Reshaping a minibinder against a Fur family regulator

A tyrosine on a helix of the target marks this site, with a histidine-bearing loop and an exposed strand edge nearby. The target is a Fur family transcriptional regulator from Flavobacteriaceae, possibly just one domain of it, and the binder has 89 residues. All structures and binding outcomes here are computed estimates, and none has been measured.

Target sequence: MEARNILKQHSLRATSHRCKVLDYMIQSNRALTHLDLEGNFKNKINRVSLYRMLYSFSEKNIVNEIIDSNRVTNYIFNKQLKKHVQHSYFKCKTCNKVIKLPALPIEYVKCFEHIHIEKLNVLAEGTCKTCCTKITDN

Starting binder: GDGELIEVTDDDEEMDLSEVSDEEIERYLAEPATGPPPSKIDLYITIDIDRDGKVTVRRRVKGRLTRRDLARLRLFAAAVAKKVVAALR

Backbone model:
């Protein structure tokens, strides 16, 4: 239901496959790769259709693309549903949960007024508190 | 030289955050921008925090910029990383 409204608001036909994929991304609340999506939709949605959907979702700012330390593209549902120059996230290496980080302070932006930054993506990777607690729980 | 615009498709640099001092970053951030912006880039910063608390910062850039600005992105990436690490504590 929510996915259908988002797709229509962004001028995309709300096909069954698009709704299923977007609903999954919203509910997962984590960074998802092509392999994650291929695995979840195995035998339901073919690889070519998934690639086309992710391209469309990214072009419409429904999802954000973040490249991780292994140079793998991760897709994160964009809760704000609009284009931003800067995207900053933390990703847990253990559970893949994602936390959106605050925007950089204005003085950082001002130090680069002579360079037009079209896109600034920041990804921090580490172990979240929940996963750290599991290691120490006995 | 350093002021000549170059086209960069995938310039990738990595550093240990502990090798960049807070004083160096503060001086960098305090410097005013000079000249009009002739360049346009995409900038990707990856910050790896290991279990020992060691922070490795990786910077990737794509676009047009001077070699001087390319070299200075190291300090910018370190500044971003220190702010992000502080926000995660």
């Amino acid at each position: 239901m929510e996915a259908r409204n988002i797709l229509k608001q962004h001028s995309l036909r709300a096909t069954s496959h698009r709704c299923k994929v977007l609903d999954y991304m919203i509910q997962s609340n984590r960074a998802l790769t092509h392999l994650d999506l291929e695995g979840n939709f195995k035998n339901k949605i073919n690889r070519v259709s998934l690639y086309r959907m992710l391209y469309s979702f990214s072009e419409k700012n429904i999802v954000n693309e973040i490249i991780d330390s292994n140079r793998v593209t991760n897709y994160i549902f964009n809760k704000q549903l609009k284009k931003h120059v800067q995207h900053s996230y933390f990703k847990c290496k253990t559970c893949n949960k994602v936390i959106k980080l605050p925007a950089l302070p204005i003085e950082y932006v001002k130090c680069f007024e002579h360079i037009h930054i079209e896109k600034l993506n920041v990804l921090a990777e580490g172990t979240c508190k929940t996963c750290c607690t599991k290691i120490t729980d006995n | 030289g350093d002021g000549e615009l170059i086209e960069v498709t995938d310039d990738d640099e990595e550093m240990d955050l502990s090798e960049v001092s807070d004083e160096e970053i503060e001086r960098y951030l305090a410097e005013p921008a000079t000249g009009p912006p002739p360049s346009k880039i995409d900038l990707y910063i990856t910050i790896d925090i290991d279990r020992d608390g060691k922070v490795t910062v990786r910077r990737r850039v794509k676009g047009r910029l001077t070699r001087r600005d390319l070299a200075r992105l190291r300090l910018f990436a370190a500044a971003v990383a220190k702010k992000v690490v502080a926000a995660l504590r």

The binder's second strand pairs with the target backbone from His116 to Glu125, while its second helix lies against target Tyr108 and Phe112. Each round makes substitutions in the best design so far, initially the starting binder, and is judged against it.

1. Problem: Explain what Pro37→Glu + Pro38→Arg does to binding. Solution: It leaves predicted binding about unchanged, so it is not kept. In this binder loop, Pro37 rests on target His114, which Glu37 only grazes. Position 38 has no lasting contact either way. The proline's contact seems to contribute little.

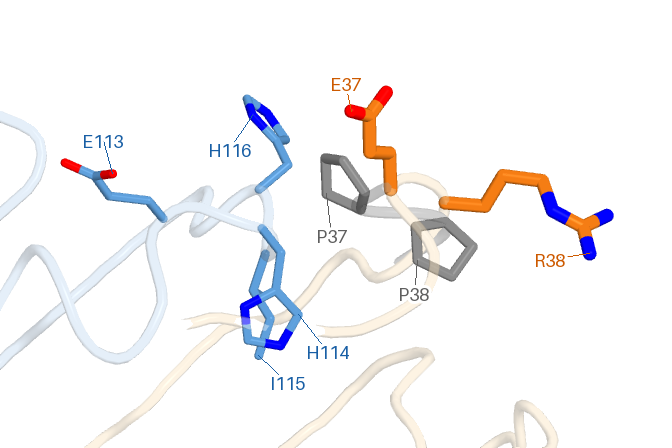
Pro37→Glu + Pro38→Arg near target His114 and His116, with old side chains gray, new ones orange and target residues blue. Dashes in these pictures mark polar contacts in a single prediction; a bond that most other predictions lack is treated as absent in the text.

2. Problem: Is binding worse or better with Arg72→Tyr + Ala79→Leu? Solution: Neither; the prediction hardly moves, and the pair is dropped. On the binder's second helix, Tyr72 gains contact with target Phe112, while Leu79 still touches target Tyr108 but lacks alanine's backbone hydrogen bond to it. Binder Tyr28 and Leu29 lose contacts with those same rings, so gains and losses may cancel.

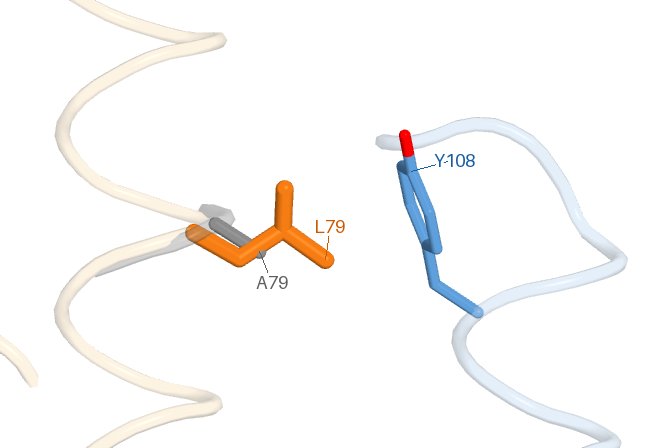
Ala79→Leu beside target Tyr108.

3. Problem: Explain briefly how Asp10→Trp + Pro37→Asn + Ile47→Trp changes binding. Solution: It sharply erodes predicted binding and is discarded. Trp10, on the binder's first strand, forfeits a salt bridge to target Arg71, and Asn37 loosens from target His114. On the pairing strand, Trp47 keeps its backbone bonds and extends its contact from target Ala124 to Val122 and Leu123. The lost charge or crowding by the large ring could be responsible, but neither is tested alone.

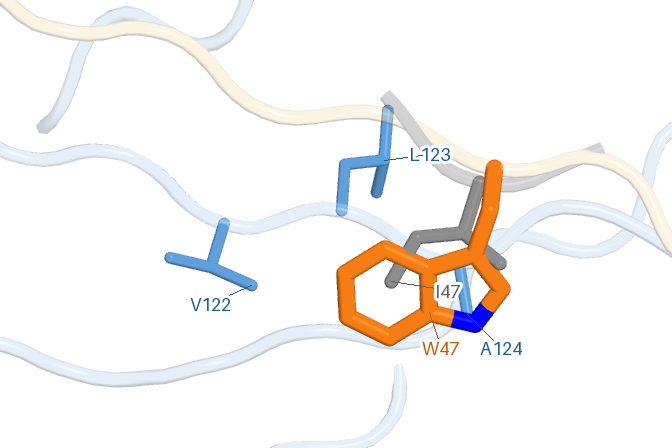
Ile47→Trp beside target Val122, Leu123 and Ala124.

4. Problem: What does Leu73→Glu + Phe76→Tyr do to binding? Solution: It leaves modelled binding much the same and is not adopted. Both helix positions give up target Phe112. Glu73 meets target Ile115 instead, and Tyr76 retains target Tyr108, Cys111 and Leu120. New contacts from binder Tyr44 to target Glu65 and Ile67 may offset the added polarity in this greasy patch.

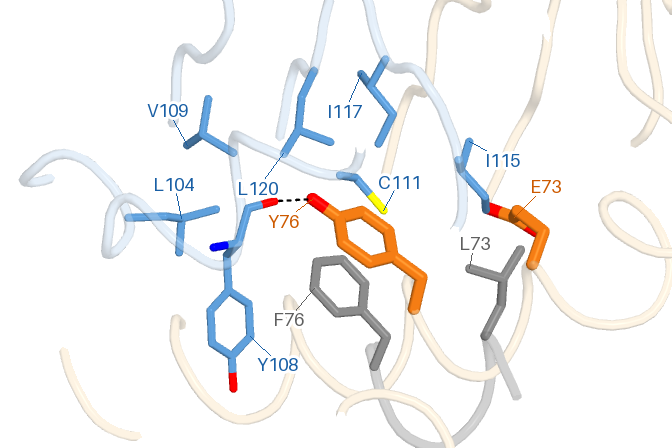
Leu73→Glu + Phe76→Tyr among target Tyr108, Cys111, Ile115 and Leu120.

5. Problem: Is binding worse or better with Pro37→Asp + Lys40→Arg + Thr46→Ala? Solution: Neither, by the prediction, so the starting binder stays. Asp37 only brushes target His114. On the pairing strand, Arg40 preserves lysine's salt bridge to target Glu118, and Ala46 touches target Ser69 as threonine does. The interface appears largely conserved.

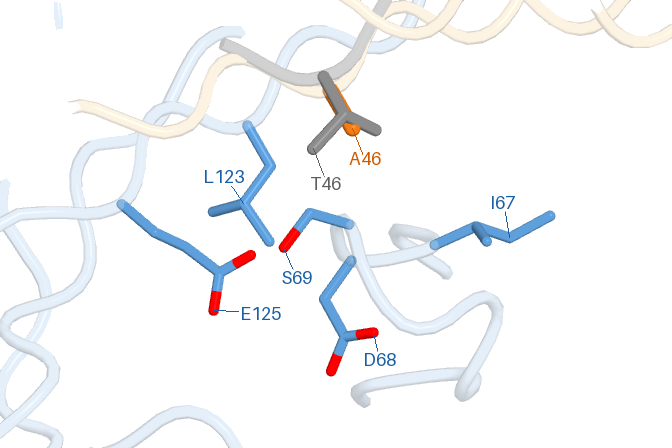
Thr46→Ala near target Ile67, Asp68 and Ser69.

6. Problem: How does Asp69→Phe + Lys83→Trp change binding? Solution: It leaves computed binding roughly as is and is set aside. On the second helix, Phe69 keeps target Ile115 but loses the hydrogen bond to target His114. Trp83 covers target Pro102 through Pro105 as well as Tyr108, while binder Lys40 loses its salt bridge. The extra buried surface may only compensate for these polar losses.

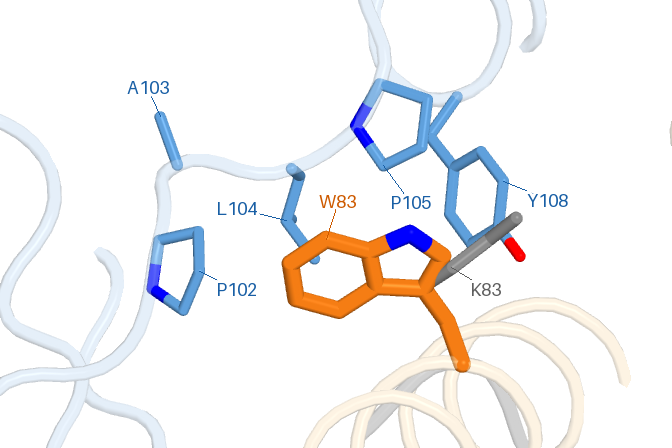
Lys83→Trp beside target Pro102, Leu104, Pro105 and Tyr108.

7. Problem: Explain what Val80→Tyr does to binding. Solution: Predicted binding stays about level, and valine remains. This helix position contacts target Leu104, Tyr108 and Val122. Tyrosine trades Tyr108 for Pro105 and hydrogen bonds to target Gln86 and Ser88. There seems to be room for the ring, though its new bonds may merely replace bonds to water.

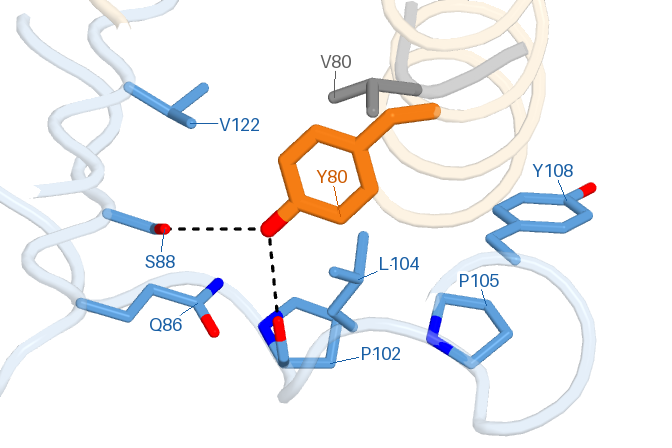
Val80→Tyr among target Gln86, Ser88, Leu104 and Val122.

8. Problem: Is binding worse or better with Ala79→Arg? Solution: Better, in the prediction, and this becomes the best design so far. Arg79 lies against target Tyr108, without alanine's backbone hydrogen bond. Elsewhere, binder Ser39 gains a backbone bond to target His114, and binder Leu29 shifts from Tyr108 to target Phe112. A positive charge beside an aromatic ring can be favorable, which might explain why leucine brings no such gain in round 2, although it is not tested alone there.

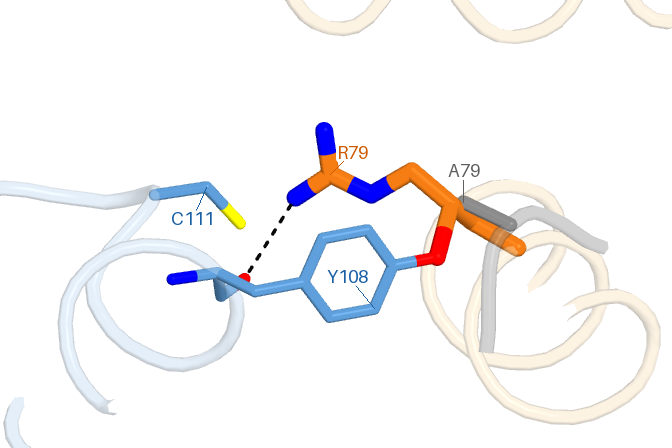
Ala79→Arg beside target Tyr108 and Cys111.

9. Problem: Explain briefly how Arg51→Met + Asp69→Glu changes binding. Solution: It leaves expected binding about as is and is not kept. In a binder loop, Met51 settles on target Thr127, which arginine only skims. Glu69 holds target Ile115 but loses target His114. Neither the new contact nor the lost hydrogen bond appears decisive.

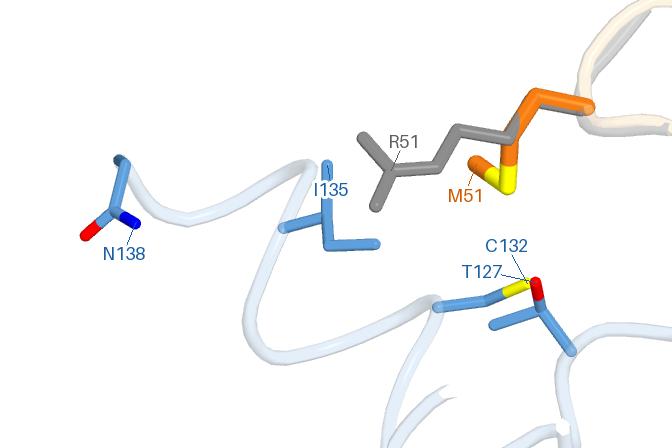
Arg51→Met near target Thr127, Cys132 and Ile135.

10. Problem: What does Asp48→Gln + Arg51→Ile do to binding? Solution: It makes little predicted difference and is dropped. On the pairing strand, neutral Gln48 gives up a salt bridge to target Lys93 and firm contact with target Ser69. Ile51, like arginine, hardly reaches target Thr127. The bridge may be worth little because water competes for its charges.

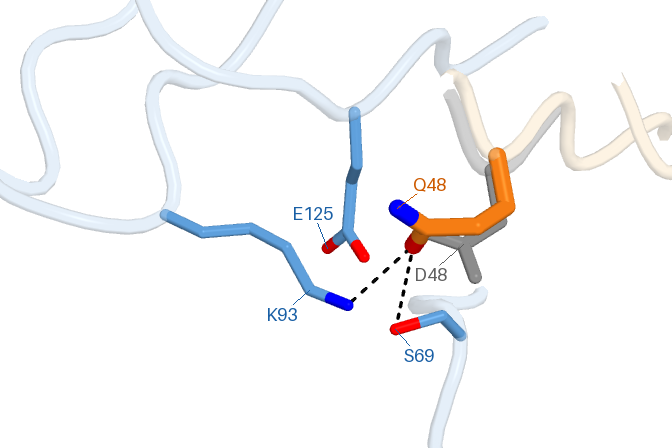
Asp48→Gln near target Ser69, Lys93 and Glu125.

11. Problem: Is binding worse or better with Ala33→Lys? Solution: Neither; modelled binding holds steady, and alanine stays. Ala33, in a binder loop, sits against target His114, whereas lysine makes only glancing contact. As with position 37, this contact looks dispensable.

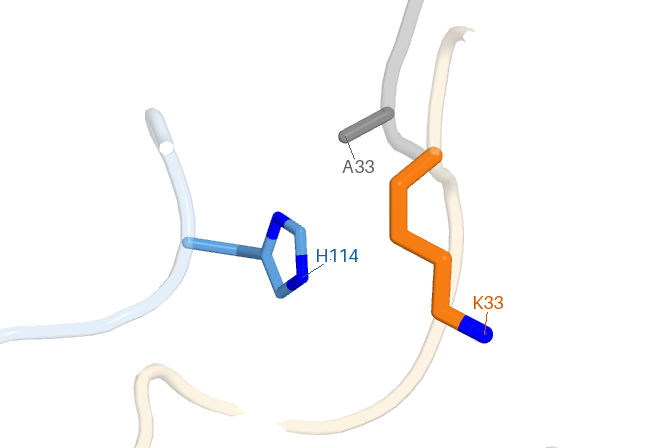
Ala33→Lys beside target His114.

12. Problem: How does Asp69→Gln change binding? Solution: It leaves predicted binding nearly as is, so aspartate remains. Like phenylalanine and glutamate, Gln69 keeps target Ile115 and loses the hydrogen bond to target His114. Made alone, this substitution is the clearest sign that the bond is optional.

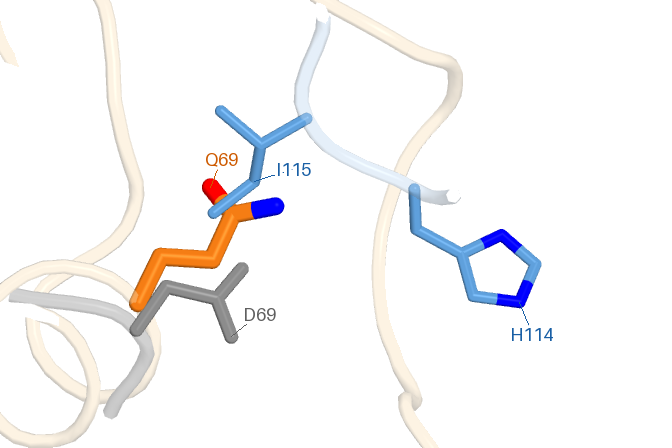
Asp69→Gln beside target His114 and Ile115.

13. Problem: Explain what Pro38→Gly + Lys40→Arg does to binding. Solution: It enhances predicted binding, and both substitutions carry forward. In the best design so far, Lys40 only touches target His116. Arg40 hydrogen bonds to it and forms a salt bridge with target Glu118, while Gly38 has no stable contact. Arg40 brings no gain in round 5, so a more flexible loop may help position it, but neither substitution can take sole credit.

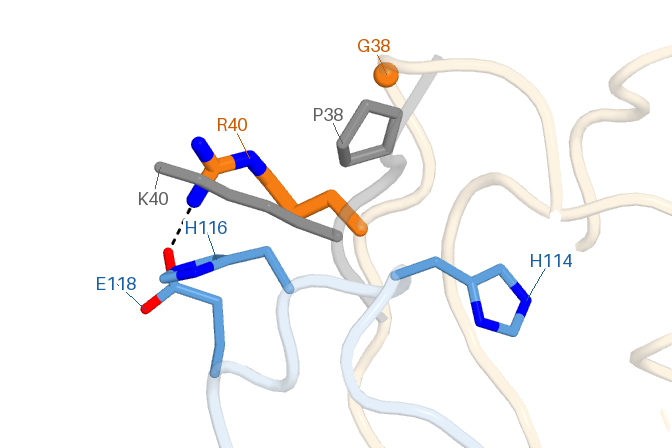
Pro38→Gly + Lys40→Arg near target His114, His116 and Glu118.

14. Problem: Is binding worse or better with Tyr28→Phe + Asp42→Thr + Arg51→Ser? Solution: Neither, as computed, and the set is not adopted. On the binder's first helix, Phe28 loses target Cys111 and Phe112. On the pairing strand, Thr42 eases off target Lys119, and Ser51 loses arginine's faint contacts. These side-chain contacts apparently carry little of the interface.

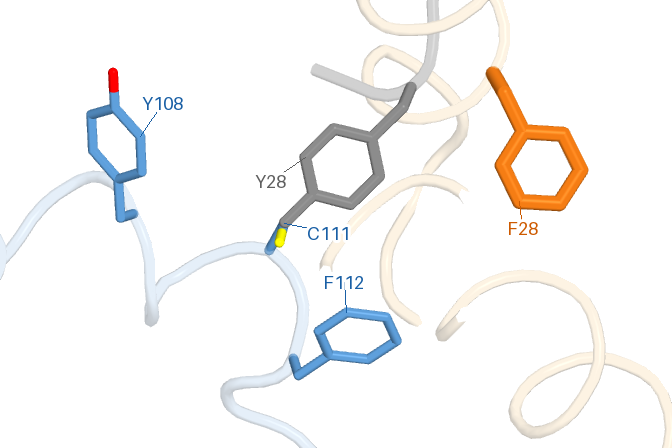
Tyr28→Phe near target Tyr108, Cys111 and Phe112.

15. Problem: Explain briefly how Asp42→Glu changes binding. Solution: It erodes predicted binding and is rejected. Both acids touch target Lys119, so the direct contact does not explain the decline. Binder Tyr44 loses a hydrogen bond to target Glu65, though binder Arg72 gains one to the backbone of target Cys111. Since short threonine is tolerated, the extra length may disturb neighbors along the strand.

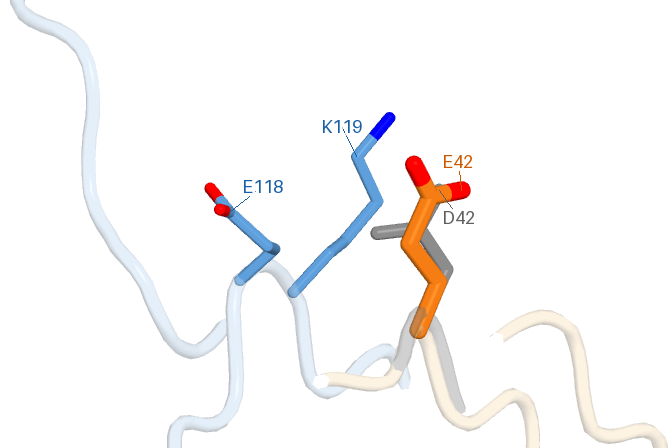
Asp42→Glu beside target Glu118 and Lys119.

16. Problem: What does Tyr28→Asp + Arg58→Phe + Val84→Leu do to binding? Solution: It enhances predicted binding, and all three are kept. Asp28 lets go of target Cys111 and Phe112. On the binder's third strand, Arg58 hydrogen bonds to the backbone of target Ser69 but sits near the like charge of target Arg71. Phe58 instead lies against both and against target Ile67. On the second helix, Leu84 reaches target Leu101, which valine scarcely does. Relieved repulsion and fuller hydrophobic contact are plausible causes, but their shares are unknown.

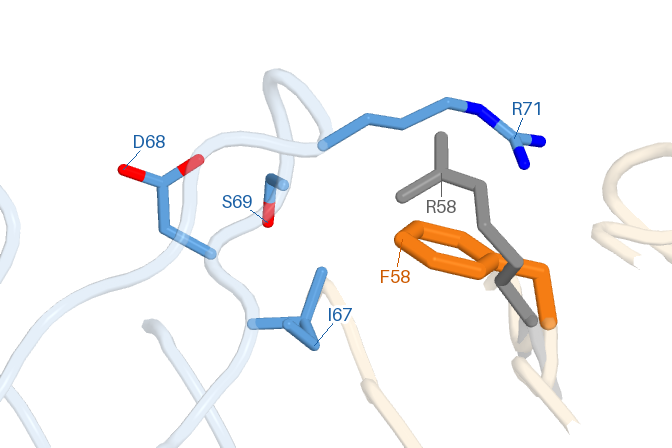
Arg58→Phe among target Ile67, Ser69 and Arg71.

The best design overall carries Tyr28→Asp + Pro38→Gly + Lys40→Arg + Arg58→Phe + Ala79→Arg + Val84→Leu. It is predicted to bind far better than the starting binder, with a confidently modelled interface.

Final binder: GDGELIEVTDDDEEMDLSEVSDEEIERDLAEPATGPPGSRIDLYITIDIDRDGKVTVFRRVKGRLTRRDLARLRLFAARVAKKLVAALR

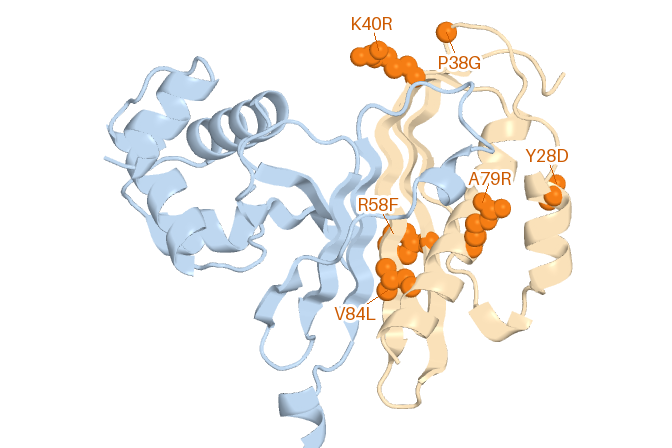
The whole final complex, with the target pale blue, the binder pale orange and side chains that differ from the start as orange spheres.

What does this target want from a binder? The predictions favor a strand, binder residues 39 to 49, that pairs with the target backbone from His116 to Glu125, with hydrophobic side chains at 41, 43, 45 and 47. Beside it, they favor a largely hydrophobic helix face, binder positions 73, 76, 80, 84 and 88, covering target Phe112, Tyr108, Leu104 and Leu101.

Binder Arg79 beside target Tyr108 is the one gain shown in isolation, and in the final model it hydrogen bonds to that residue's backbone. As parts of combinations, the predictions also favor binder Arg40 with Gly38 near target His116 and Glu118, Phe58 against target Arg71, and Leu84 against target Leu101. Binder positions 28, 33, 37, 51 and 69 appear permissive.

The predictions argue against lengthening binder Asp42 to glutamate and against the combination that puts tryptophan at 10 and 47. They also suggest caution with a positive charge at 58, and show no clear reward for extra bulk at 80 or 83.